# A minibinder for tropomodulin-2-like from Anneissia japonica

The binder covered a surface of tropomodulin-2-like made of a helix, a short strand and their adjoining loops. The strand offered backbone hydrogen bonds, and beside it lay a hydrophobic patch of isoleucine, methionine and leucine.

Target sequence: MEPENNLDVDKALKQVQENDPELTSLNMNNIKNIPIPTLISLSEALHKNTHLKTLSMASTDLTDRIAKALGEAIEANTALTCLNLESNFITGTGIQAIMKALLNNETLSELRIANQ

Starting binder, 80 residues: MKFVIYHPEVGIIEAKTLKELIEKLKKHPGIKTPDGKPFVEVIKKKLITITIKKKDLENFPELIAFFPDGKFFGVLKIED

Structure prediction before any mutation:
């Protein structure tokens, strides 16, 4: 079995919001019950973050509401190259929002969105 | 594992590796970038790879429908 993810989510959010140059990869995989406002704040922080290259949120119980917010962030963000949204609860509406955002994004090179 | 493009005019183009897929795309005269340029222009840019499982194609037609209008030229990486 995979080990638990002991990430301090609130600290990570603050690092993204403050554009911390040391935070280039954020692994939130398998963290359940993250408050929706925290997930929205993270998505909003990505709009102006210029250092985070990899964001993994597999198995974090994401739904279309967060997928839409991430799509808006992807449209604006120019640093993120890898996004993992595998094994969540995103439906066609959320997938469409993300795919539409990719039309205007030139820096993302990998999207994992399997197993929804 | 395979790499696939759904193209509105030429249909399904697939290969076992991304390198092989790109070589097939270079040989296909009807394949263009979203802004209408020959595919050779895409070689100079990074292609986005979208990783899904085989079953996701049946569950989310939005993945396929997005490609047929030619606005997005990404590669599906299909895992078993």

The binder's third strand paired with the target backbone from S109 to A114, while its fourth helix lay against target G92, I95, M99 and K100. All structures and outcomes here were computed, not measured, and experiments might disagree. Each design was built on the best one so far, called the template, and compared with it.

## 1. I5V and T49I

In a word, the prediction for I5V with T49I was better, and both entered the template. Binder position 5 had no steady target contact before or after. Position 49 kept its backbone hydrogen bonds to target S109 and L111. Isoleucine suits strands and may have steadied this pairing, but neither mutation was tested alone.

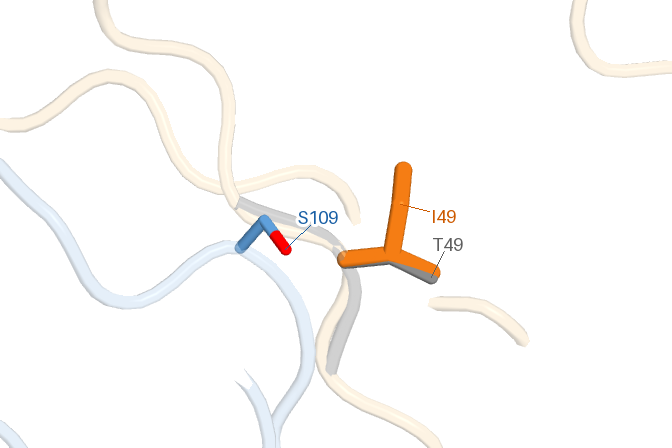
Binder T49I beside target S109, with the old side chain gray, the new one orange and the target blue. Each close-up shows one of several predicted models, with close polar atoms joined by dashes; the text follows the consensus of the predictions, so the two can differ.

## 2. F60Q and K71R

F60Q with K71R was predicted to come out behind the template. Binder loop residue F60 had packed against target T91, I95 and Q116, whereas glutamine only grazed T91, G92 and I95. Position 71 brushed target L103 as either lysine or arginine, so the lost aromatic packing seemed the likelier cause.

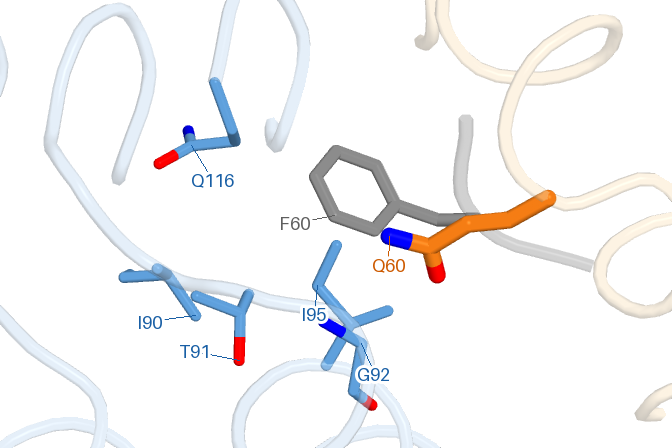
Binder F60Q with target I90, T91, G92, I95 and Q116.

## 3. L63F and F73P

Under L63F and F73P, predicted affinity went up, and both were kept. In the binder's fourth helix, L63 had reached only target I95, while phenylalanine also reached M99 and I113. Loop residue F73 had lacked a steady contact, but proline settled against target M99, L102 and L103. Both covered more hydrophobic surface, so either could have contributed.

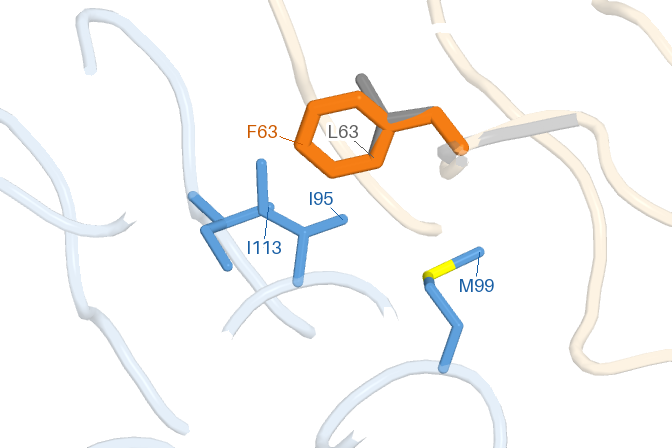
Binder L63F with target I95, M99 and I113.

## 4. P68L

Here P68L was examined, and modelled binding was greatly diminished. Neither side chain made steady target contact from this binder loop. Nearby, however, binder K71 lost target L103 and binder P73 lost target M99, suggesting that the rigid proline at 68 had held the loop in shape.

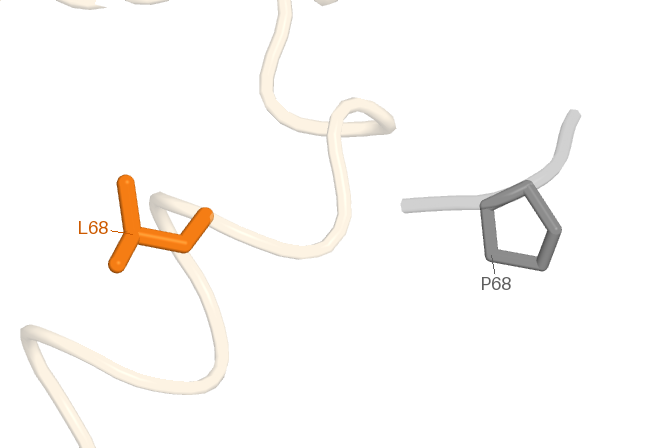
Binder P68L, with the old binder laid onto the new pose and no target residue near enough to draw.

## 5. D69F

The predicted verdict on D69F was better, and it joined the template. Binder D69 had no steady target contact, and phenylalanine only skimmed target L103. A nonpolar loop residue may have suited that leucine better than a charge, but so light a touch did not fully explain the gain.

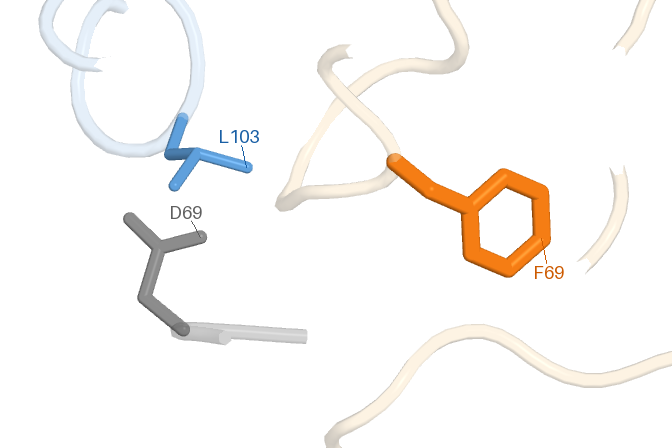
Binder D69F near target L103, with the old binder laid onto the new pose.

## 6. I48V and F60L

I48V with F60L was expected to finish far behind the template. Binder strand position 48 made only glancing contact with target L102, L108 and S109 in either form. At 60, leucine merely brushed target G92 and I95, giving up the ring's packing on T91, I95 and Q116. That loss probably mattered more, although the mutations were not separated.

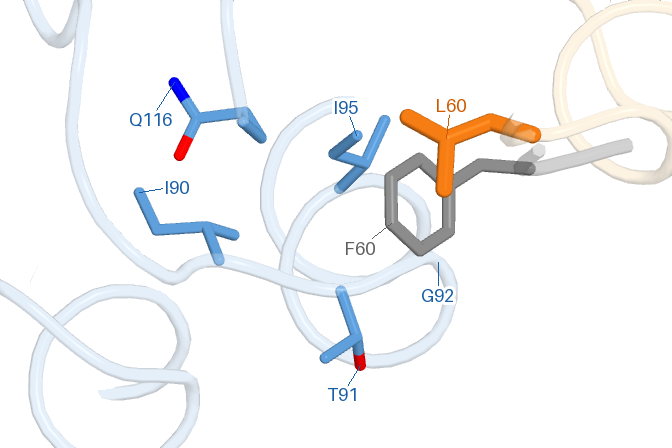
Binder F60L with target I90, T91, G92, I95 and Q116.

## 7. F63W

Under F63W, computed affinity fell sharply. Tryptophan touched the same target residues as phenylalanine: I95, M99 and I113. Its binder neighbours suffered, however, with F60 and E62 both losing target I95 and E62 also losing target G92. The larger ring may have wedged them away from the surface.

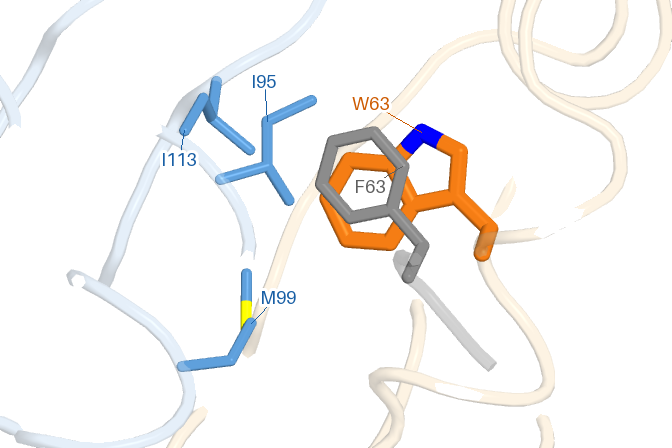
Binder F63W with target I95, M99 and I113.

## 8. F60L and P68I

When F60L and P68I were examined together, predicted binding was much weakened. Binder L60 held on to target I95 but not T91 or Q116. In this template binder P68 rested on target M99 and L102, and isoleucine kept neither contact. Both sites lost packing, so the blame could not be assigned to one.

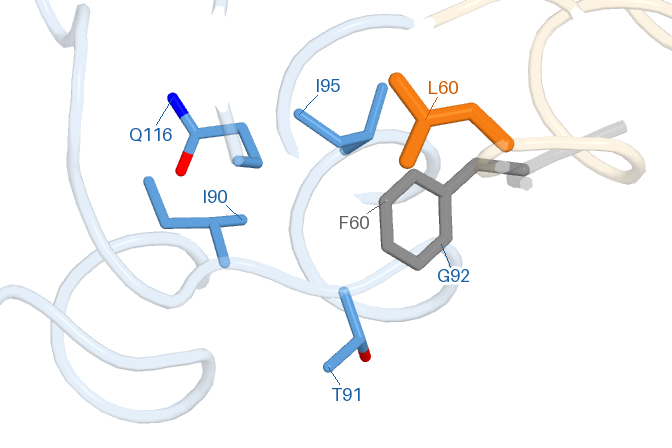
Binder F60L beside target I90, T91, G92, I95 and Q116.

## 9. D56Q

In short, D56Q was predicted to be far worse. From the binder's third helix, D56 had hydrogen-bonded to the backbone of target N115 and Q116. Glutamine bonded to I113 and N115 instead, and binder F60 lost target T91 and Q116. The shorter aspartate apparently fitted the spacing of this target loop better.

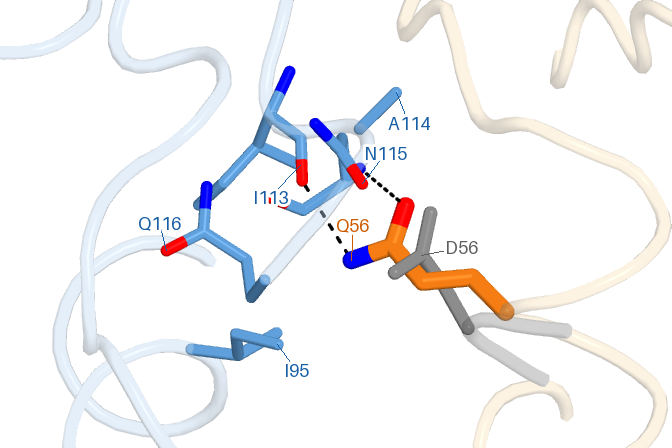
Binder D56Q with target I95, I113, A114, N115 and Q116.

## 10. E62V and F63M

The prediction placed E62V with F63M well behind the template. Binder E62 had lain against target G92 and I95, whereas the shorter valine found no steady partner. Methionine at 63 retained target I95 but lost M99 and I113. Together, the mutations thinned the packing of the binder's fourth helix.

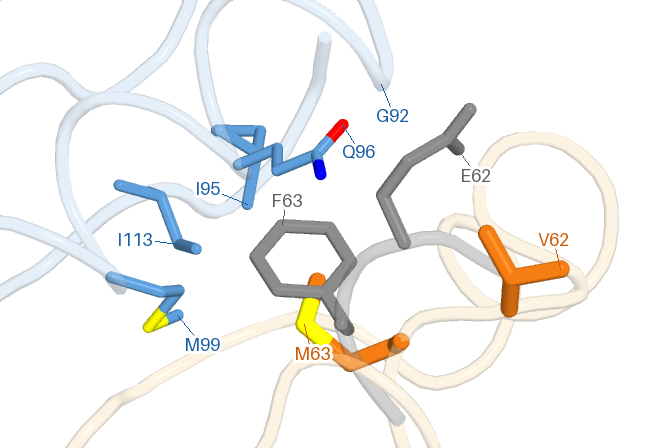
Binder F63M and E62V with target G92, I95, Q96, M99 and I113.

## 11. I50F

Under I50F, modelled affinity dropped steeply. This binder strand position still packed against target M99, L102 and L111. Further along, binder I52 lost target I113, binder D56 lost its bond to target Q116, and binder F60 lost target T91. The ring was probably too bulky to let the rest of the interface close.

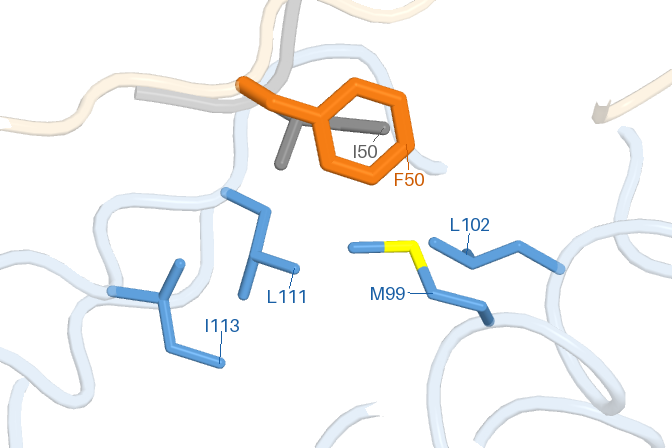
Binder I50F with target M99, L102, L111 and I113.

## 12. K55P and F72W

Here K55P and F72W were examined, and predicted binding was strongly reduced. Proline removed the hydrogen bond from binder K55 to target N115 and may have strained the binder's third helix. Tryptophan at loop position 72 kept the contact with target E106, though nearby binder P68 lost target M99 and L102. Either mutation could have been responsible.

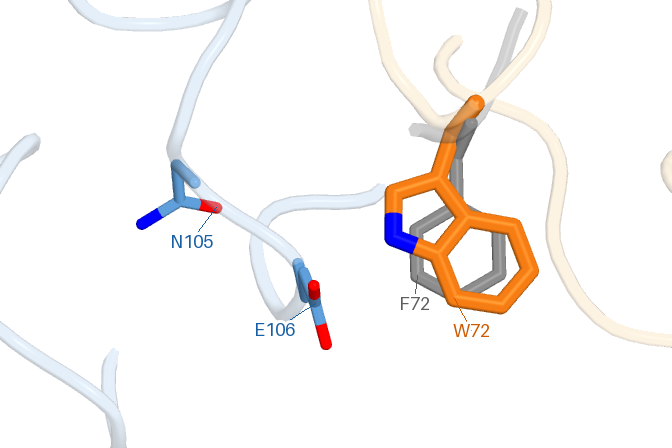
Binder F72W with target N105 and E106.

## 13. P68D

One word summed up the prediction for P68D: worse. Aspartate gave up proline's packing on target M99 and L102, and binder K71 lost its salt bridge to target E106. Since the hydrophobic replacements had also made no steady contact, proline's shape seemed to matter beyond its nonpolar character.

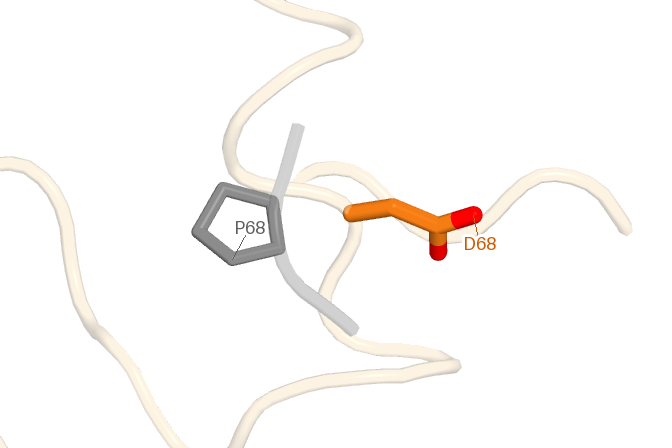
Binder P68D, with the old binder laid onto the new pose and no target residue within drawing range.

## 14. I50P

I50P was predicted to trail the template by a wide margin. Binder I50 had packed against target M99, L102 and L111, but the mutant could not be placed reliably, leaving no new contacts to read. Proline lacks a backbone NH and fits strands poorly, so it may have disrupted the pairing strand.

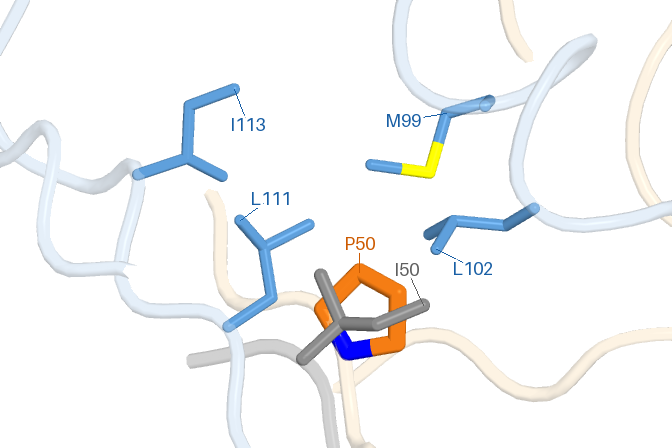
Binder I50P with target M99, L102, L111 and I113.

## 15. F72L

Under F72L, predicted affinity rose, and the mutation was carried forward. Leucine rested against target E106 just as phenylalanine had. Binder I48 gained packing on target L102, while binder K46 lost target T107 and L108. The smaller side chain may have let the loop settle, but the contacts gave no clear explanation.

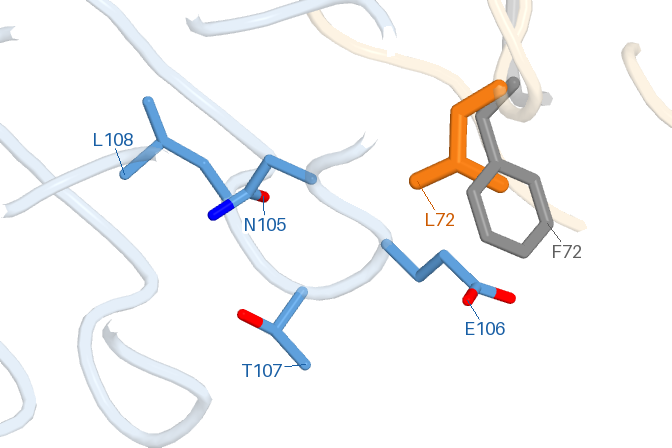
Binder F72L with target N105, E106, T107 and L108.

## 16. I49F and F63M

When I49F and F63M were examined, computed binding was greatly diminished. Binder position 49 kept its backbone bonds to target S109 and L111. Methionine at 63 again reached target I95 but not M99 or I113. The repeated loss pointed to F63M, although it was never tried alone.

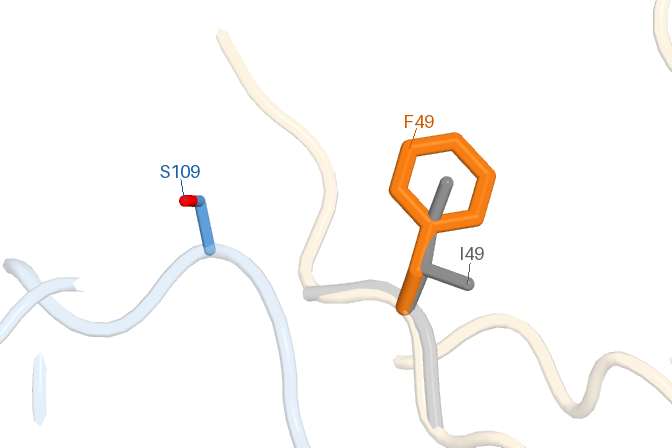
Binder I49F beside target S109.

## 17. K46A

Put briefly, the prediction for K46A was far worse. Binder loop residue K46 had hydrogen-bonded to the backbone of target E106, and alanine made no steady contact. The pose shifted, binder I48 and I50 lost target L102, and binder T51 lost its backbone bond to target A114. The lysine appeared to anchor one end of the pairing strand.

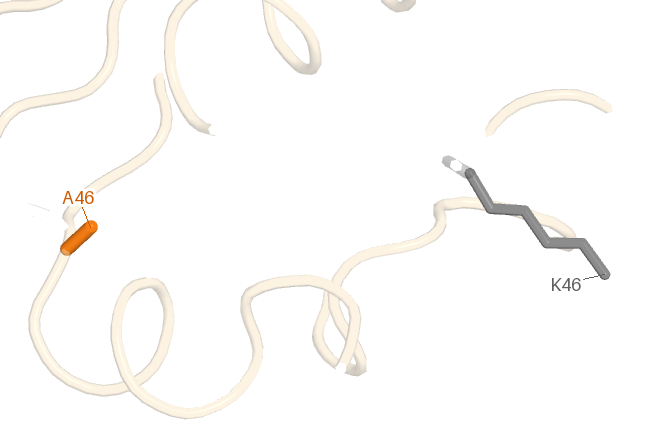
Binder K46A, with the old binder laid onto the new pose and no target residue close enough to show.

## What this target wants from a binder

Design 15 was the best overall, predicted to be far better than the start and to have a confidently modelled interface. It carried I5V, T49I, L63F, D69F, F72L and F73P.

Final binder: MKFVVYHPEVGIIEAKTLKELIEKLKKHPGIKTPDGKPFVEVIKKKLIIITIKKKDLENFPEFIAFFPFGKLPGVLKIED

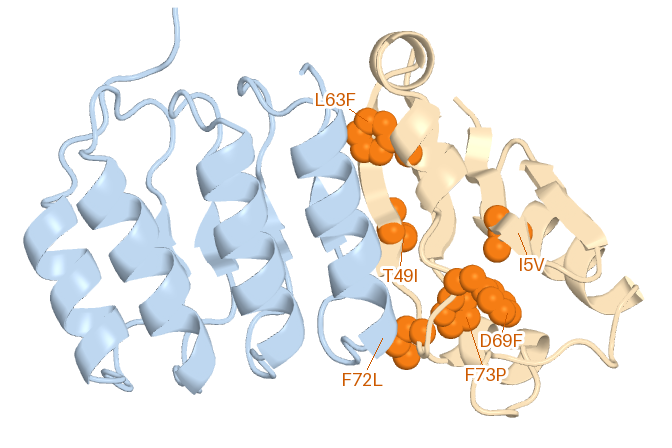
The final complex, with the target pale blue, the binder pale orange and side chains that differ from the start as orange spheres.

The predictions favored a binder strand paired through positions 49 and 51 with the target backbone from S109 to A114, alongside closely fitted packing on the hydrophobic patch. That meant isoleucine at binder 50 against target M99, L102 and L111, phenylalanine at 60 against target T91, I95 and Q116, and phenylalanine at 63 across target I95, M99 and I113. The evidence for position 60 came only from paired mutations.

At the edges, the predictions favored binder K46 and D56 as hydrogen-bond partners for the target backbone. In the loop after the binder's fourth helix, they preferred proline at 68, phenylalanine at 69 and leucine at 72. They argued against extra bulk at 50 or 63, proline at 50, smaller replacements for the rings at 60 and 63, and every substitution tried at 46, 56 and 68.